Scientist: An aspartate on a helical face of the LprI family lysozyme inhibitor from Photobacterium kishitanii meets two positively charged side chains of a nanobody.

The target sequence is: MSKVYLFFLLLICFKSIASNNPCDTENGGVIAGYNCVNNKIIIAEKKLDKSYKEALLRINDESPKLITEFNFAQKEWRKYKDAECDFIGKSATDSPWQGVQIKECQLNMILLRAKYIDSVYFG

The starting nanobody is: QVQLVESGGGLVQAGGSLRLSCAASGITFTLDAMAWYRQDPGKQRALVARILTGGDTKYDDSVKGRFTISRDNAKNTVHLQMNSLKPEDTAVYYCNAFSLDLVETYWGQGTQVTVSS

A model of the two together, with the target as the first chain:
């Protein structure tokens, strides 16, 4: 029924199938997949925290009055990430793999956010 | 409540020196950055020099080689040694401090520096 996401994921995943995605293993089942992606999220969150703190220092150097707006934007982005990934996972499957798909969405968004924050110039 | 108190401003002849000092009180957390900003009439405050807890510094190009920023982390004080002063260094200088953990910026009241020809 939700095969539209599968088709889009397959088209996009063919670009990333050469990916070294260790959480895409058939050997460990849902619990192993969930633990694998959560471990990657821990690493990605440390990367985002570093990017965010370095950005705060740059903003303070150039435009300290914008610290509040940037902090607010980050808080809103976290709420958006959770809501979007919850929707994506629930729309994609009602199988036990739903939780893994939610976490994979979150992992990707965390990495993209860190990359965006590293690239943005302030001031 | 956090207070930043500047001192050391005043009138000096060109070529002279001043040392600005700023003491932060009411602090129970890390001030990850301490800095000096200047404000010219009708303009926004601009960074003059900034120093991080670990000693990493950044200077505006116009003051490199003439100004030196330093801090005492135990006392939460920051200093700006201003040498070879020029009339264009005349401005109100503000102490600034920033906490990463609280995501908060603090400002002093400012101290006037006037450099006469």

With each chain numbered sequentially, rather than by an antibody scheme, how do they fit together?

Colleague: These structures and binding effects are model predictions, so experiments might show otherwise. That aspartate, target Asp61, forms salt bridges with Arg50 and Lys58 in the binder's CDR2 loop. The CDR3 loop covers target Leu56, Leu57 and Ile67 and hydrogen bonds to target Asn60, while framework residues Tyr37 and Trp107 rest against target Pro64.

Scientist: In CDR3, Phe98 touches target Leu56, Leu57, Asn60 and Ile67. What does Phe98 to Leu do?

Colleague: Predicted affinity rises, and this variant becomes the current lead. Leucine keeps only the Leu57 and Asn60 contacts, but binder Asp101 gains a salt bridge to target Lys53. The smaller side chain may let the loop settle differently.

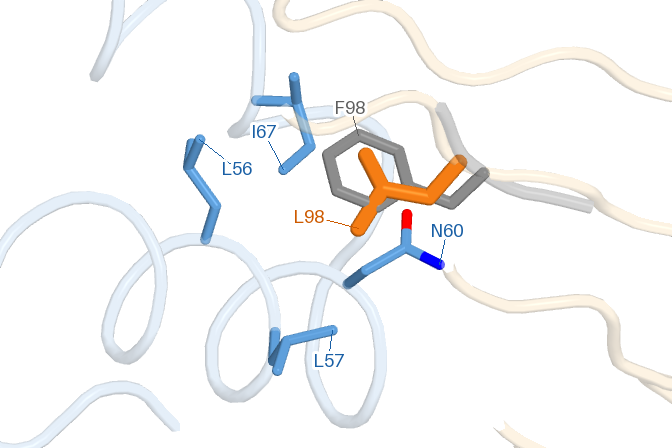
Phe98 to Leu, with the old side chain gray, the new one orange, and target Leu56, Leu57, Asn60 and Ile67 blue. Dashes in these pictures mark polar contacts in a single prediction; some don't hold up in repeat predictions, and the text doesn't count them.

Scientist: Glu104 in CDR3 only grazes target Ile67. What about Glu104 to Lys?

Colleague: Predicted binding is about the same, so the lead stays. Lysine also just brushes Ile67, probably too peripheral for the charge reversal to matter.

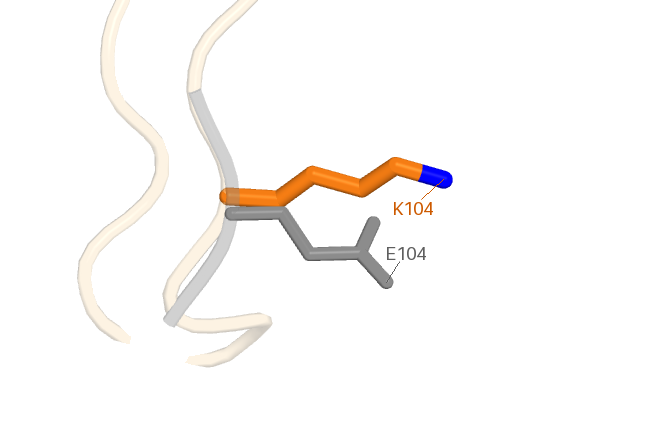
Glu104 to Lys, with no target residue near enough to draw.

Scientist: Leu100 in CDR3 lies against target Lys53, Leu56 and Leu57. How does Leu100 to Val fare?

Colleague: It is predicted to bind worse. Valine touches the same residues, and binder Leu98 adds target Leu56, but the shorter branch may fill the space less snugly.

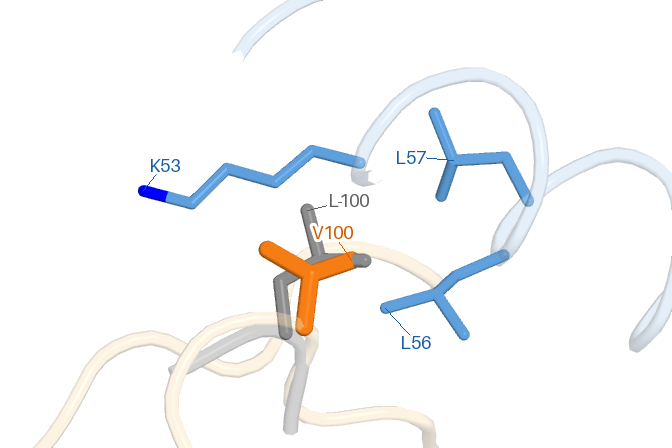
Leu100 to Val beside target Lys53, Leu56 and Leu57.

Scientist: Back at the fringe of target Ile67, what about binder Glu104 to Arg?

Colleague: Predicted affinity hardly moves, and glutamate stays. Arginine makes the same glancing contact, again suggesting that charge matters little here.

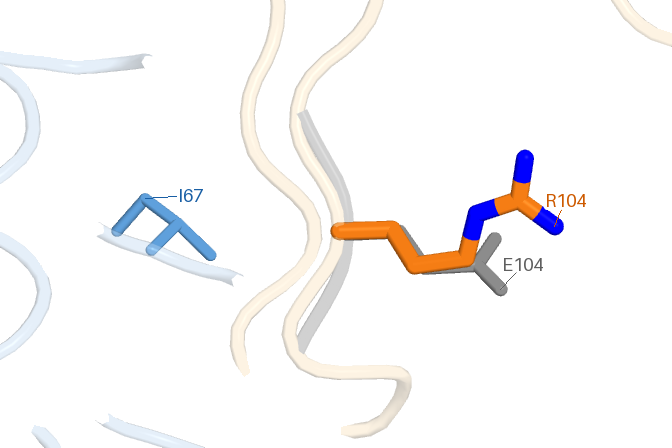
Glu104 to Arg near target Ile67.

Scientist: Asn96 in CDR3 hydrogen bonds to target Asn60. What follows from Asn96 to Asp?

Colleague: Predicted affinity falls. Aspartate keeps that bond, but binder Thr105 loses its own to Asn60. Exchanging an amide for a charged group that only accepts hydrogen bonds may upset the network.

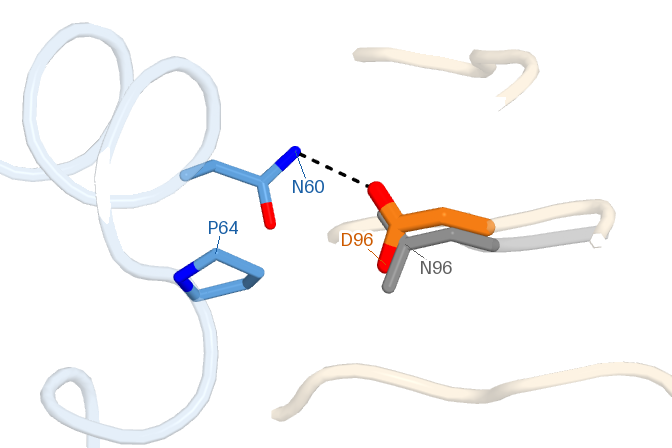
Asn96 to Asp with target Asn60 and Pro64.

Scientist: And binder Leu100 to Asp, where leucine covers target Lys53, Leu56 and Leu57?

Colleague: That variant is predicted to bind far worse. No reliable bound arrangement emerges, so its contacts are unknown. Burying a carboxylate against two leucines is probably costly, even with a lysine nearby.

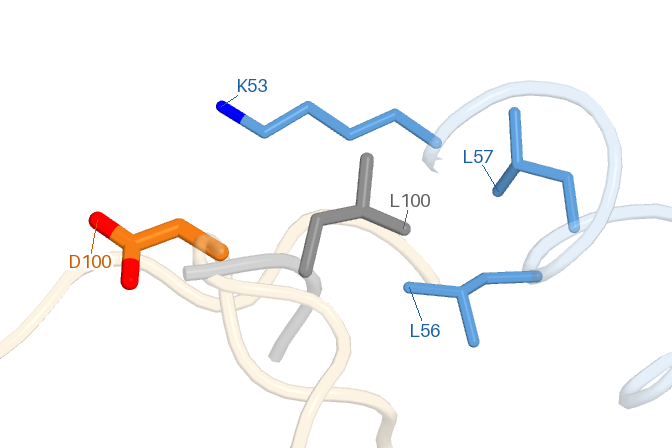
Leu100 to Asp, overlaid on the earlier pose, with target Lys53, Leu56 and Leu57.

Scientist: What does binder Asn96 to Ser do, given asparagine's bond to target Asn60?

Colleague: It lowers predicted affinity. Serine makes no lasting contact, binder Thr105 loses its Asn60 bond, and binder Leu98 leaves target Leu57. Serine seems too short to support this cluster.

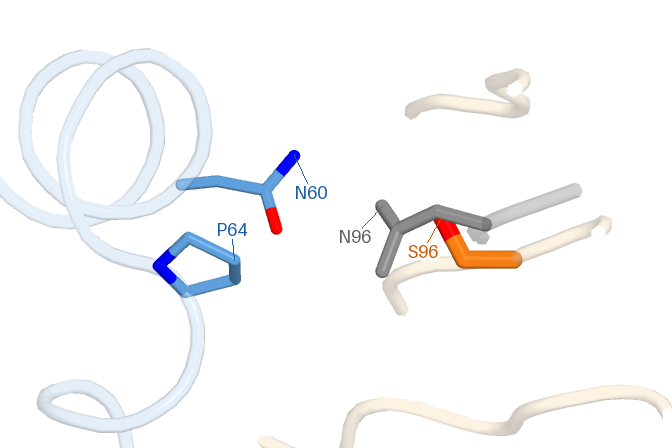
Asn96 to Ser with target Asn60 and Pro64.

Scientist: Asp101 in CDR3 has that salt bridge to target Lys53. What happens with Asp101 to Arg?

Colleague: Predicted binding holds roughly level, and the lead is unchanged. Arginine finds no stable partner, and binder Leu100 loses target Leu57. However, binder Tyr37 bonds to the backbone of target Asp61, and binder Thr105 meets target Pro64. Those gains may compensate, or the bridge may be worth little.

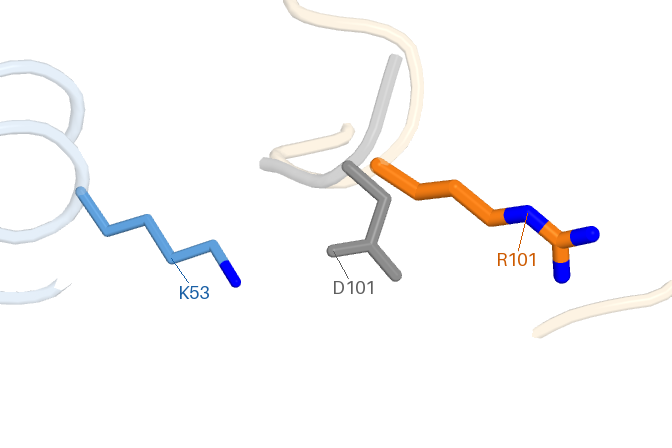
Asp101 to Arg near target Lys53.

Scientist: Arg50 in CDR2 pairs with target Asp61. How about Arg50 to Lys?

Colleague: Predicted affinity falls sharply. Lysine rests against Asp61 and still forms a salt bridge, but binder Lys58 loses its bridge to target Glu62. Charge alone seems insufficient, and arginine's broad, flat end may set the local geometry.

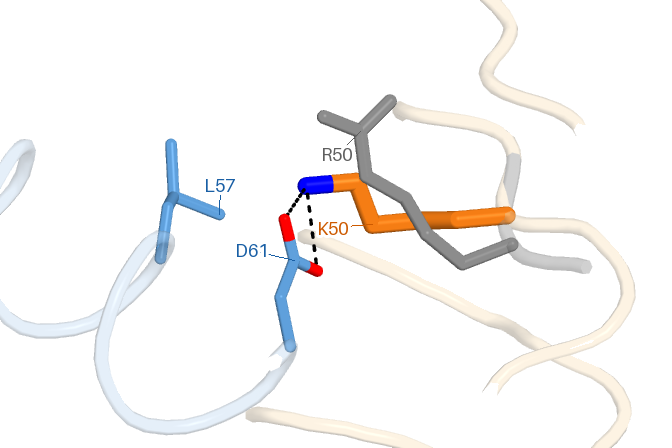
Arg50 to Lys with target Leu57 and Asp61.

Scientist: What about binder Leu100 to Lys, at its contact with target Lys53, Leu56 and Leu57?

Colleague: The prediction is for much worse binding. All three contacts persist, and binder Leu98 adds target Leu56. The likely cost is a positive charge beside Lys53 and a hydrophobic patch.

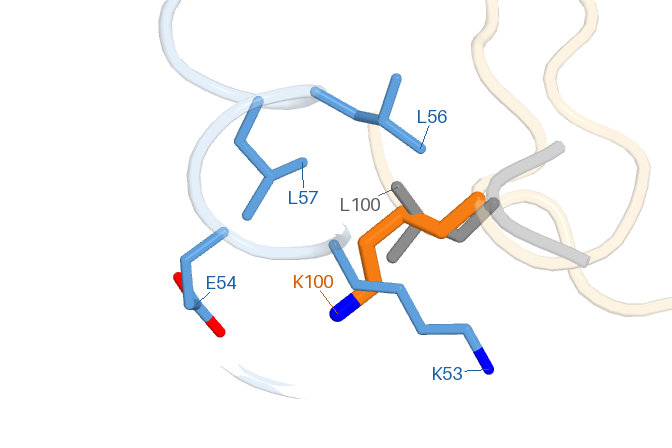
Leu100 to Lys among target Lys53, Glu54, Leu56 and Leu57.

Scientist: Thr105 in CDR3 hydrogen bonds to target Asn60 and touches target Ile67. What does Thr105 to Tyr give?

Colleague: Much the same predicted affinity, so it isn't adopted. Tyrosine lies against target Pro64, Lys65 and Ile67, while binder Tyr37 gains a bond to the backbone of target Asp61. Together these may offset the lost Asn60 bond.

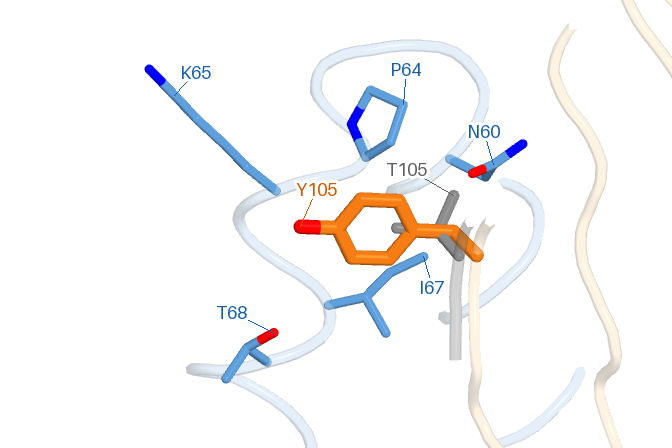
Thr105 to Tyr with target Asn60, Pro64, Lys65, Ile67 and Thr68.

Scientist: Binder Leu98 sits against target Leu57 and Asn60. How does Leu98 to Ser compare?

Colleague: Predicted affinity drops steeply, and the binder cannot be placed with confidence. A small polar side chain probably leaves Leu57 poorly covered.

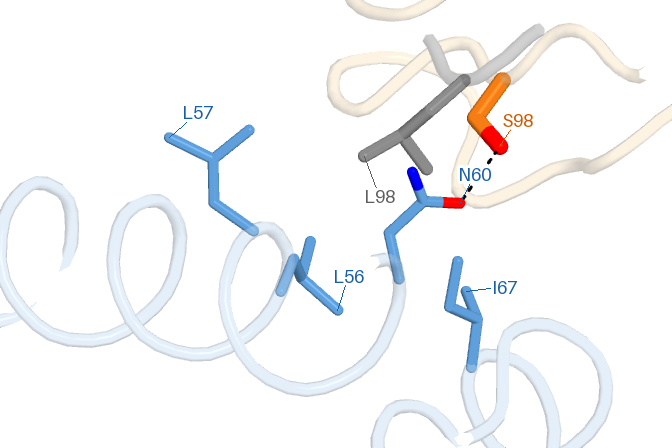
Leu98 to Ser with target Leu56, Leu57, Asn60 and Ile67.

Scientist: And binder Arg50 to Asn, at the salt bridge with target Asp61?

Colleague: This one is predicted to bind worse. The binder adopts a different pose, with Asn50 hydrogen bonding to target Asn60. A short, neutral amide presumably cannot anchor the original arrangement.

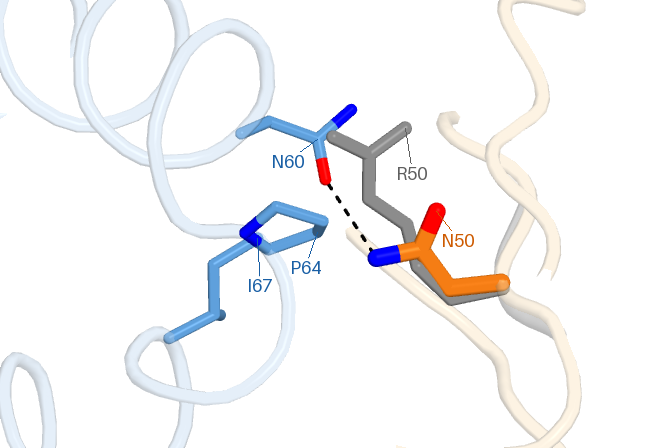
Arg50 to Asn, with the old binder overlaid on the new pose, near target Asn60, Pro64 and Ile67.

Scientist: What about binder Thr105 to Phe, where threonine contacts target Asn60 and Ile67?

Colleague: There is a large fall in predicted affinity. The ring touches target Pro64 and Ile67, without the Asn60 bond. It lacks the tyrosine variant's extra contacts, though that may not explain so wide a gap.

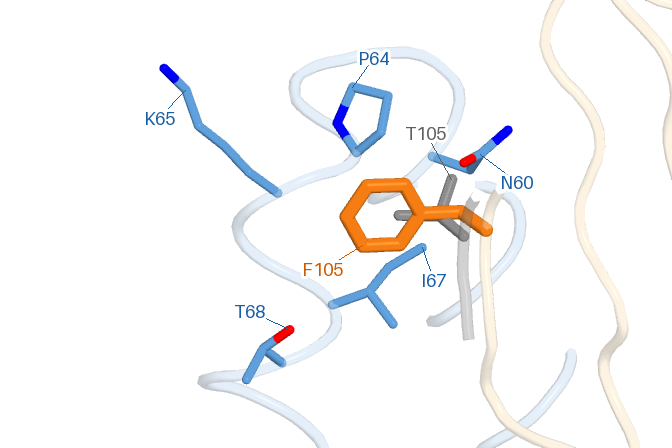
Thr105 to Phe with target Asn60, Pro64, Lys65, Ile67 and Thr68.

Scientist: Val103 in CDR3 nestles against target Tyr52, Leu56 and Asn71. What does Val103 to Thr do?

Colleague: It is predicted to bind far worse, with no dependable pose. Threonine is nearly the same shape, so the likely problem is a hydroxyl replacing a methyl against a largely nonpolar surface.

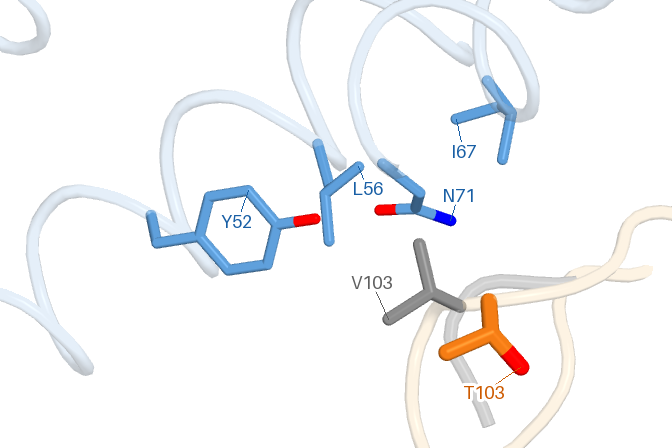
Val103 to Thr with target Tyr52, Leu56, Ile67 and Asn71.

Scientist: How does binder Thr105 to Asp fare, given threonine's contacts with target Asn60 and Ile67?

Colleague: Predicted affinity falls a long way. Aspartate only skims target Asn60 and Pro64, so its charge probably sheds water without gaining a good partner.

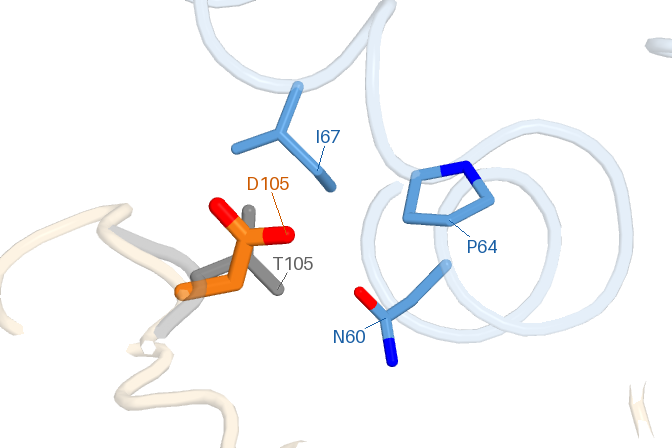
Thr105 to Asp with target Asn60, Pro64 and Ile67.

Scientist: And binder Thr105 to Asn, starting from those same contacts?

Colleague: That variant is predicted to bind better and becomes the current lead. Asparagine keeps the bond to target Asn60 and the contact with Ile67, and adds a hydrogen bond to the backbone of target Pro64. Its amide can donate to a backbone carbonyl, which aspartate cannot, and that plausibly explains the gain.

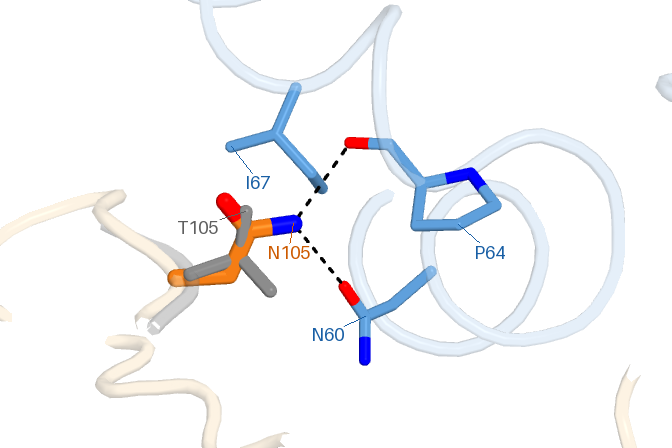
Thr105 to Asn with target Asn60, Pro64 and Ile67.

Scientist: In this lead, binder Arg50 still pairs with target Asp61. What about Arg50 to His?

Colleague: Predicted binding weakens. Histidine offers Asp61 a hydrogen bond in place of the salt bridge, and binder Leu98 loses a contact it has with target Ile67 in this lead. Being shorter and mostly neutral probably makes histidine a poorer partner.

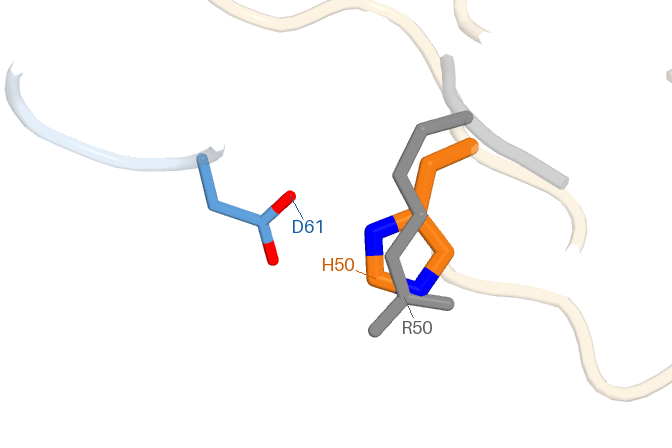
Arg50 to His beside target Asp61.

Scientist: Which design comes out best overall?

Colleague: The one carrying two replacements, Phe98 to Leu and Thr105 to Asn. It is predicted to bind far better than the start, with moderate confidence in the modelled interface.

Its sequence is: QVQLVESGGGLVQAGGSLRLSCAASGITFTLDAMAWYRQDPGKQRALVARILTGGDTKYDDSVKGRFTISRDNAKNTVHLQMNSLKPEDTAVYYCNALSLDLVENYWGQGTQVTVSS

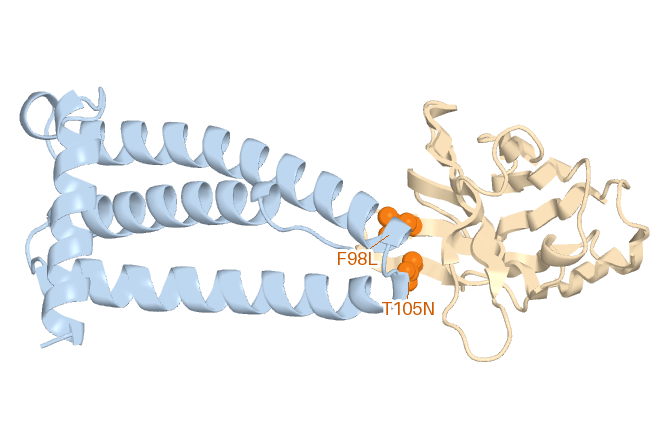
The whole final complex, with the target pale blue, the binder pale orange, and binder Leu98 and Asn105 as orange spheres.

Scientist: So what does this target want from a binder?

Colleague: The predictions favor medium-sized hydrophobic side chains over the patch around target Leu56 and Leu57, supplied by binder Leu98, Leu100 and Val103. They favor neutral amides at binder positions 96 and 105, both bonding to target Asn60, with the latter also reaching the backbone of target Pro64. For target Asp61 they prefer arginine at binder position 50, alongside Lys58, which also pairs with target Glu62. Binder positions 101 and 104 tolerate the charge reversals tried.

On the binder, they argue against polar or charged replacements at 98, 100 and 103, shorter side chains at 96 and 100, aspartate at 96 or 105, phenylalanine at 105, and giving up Arg50, even for lysine.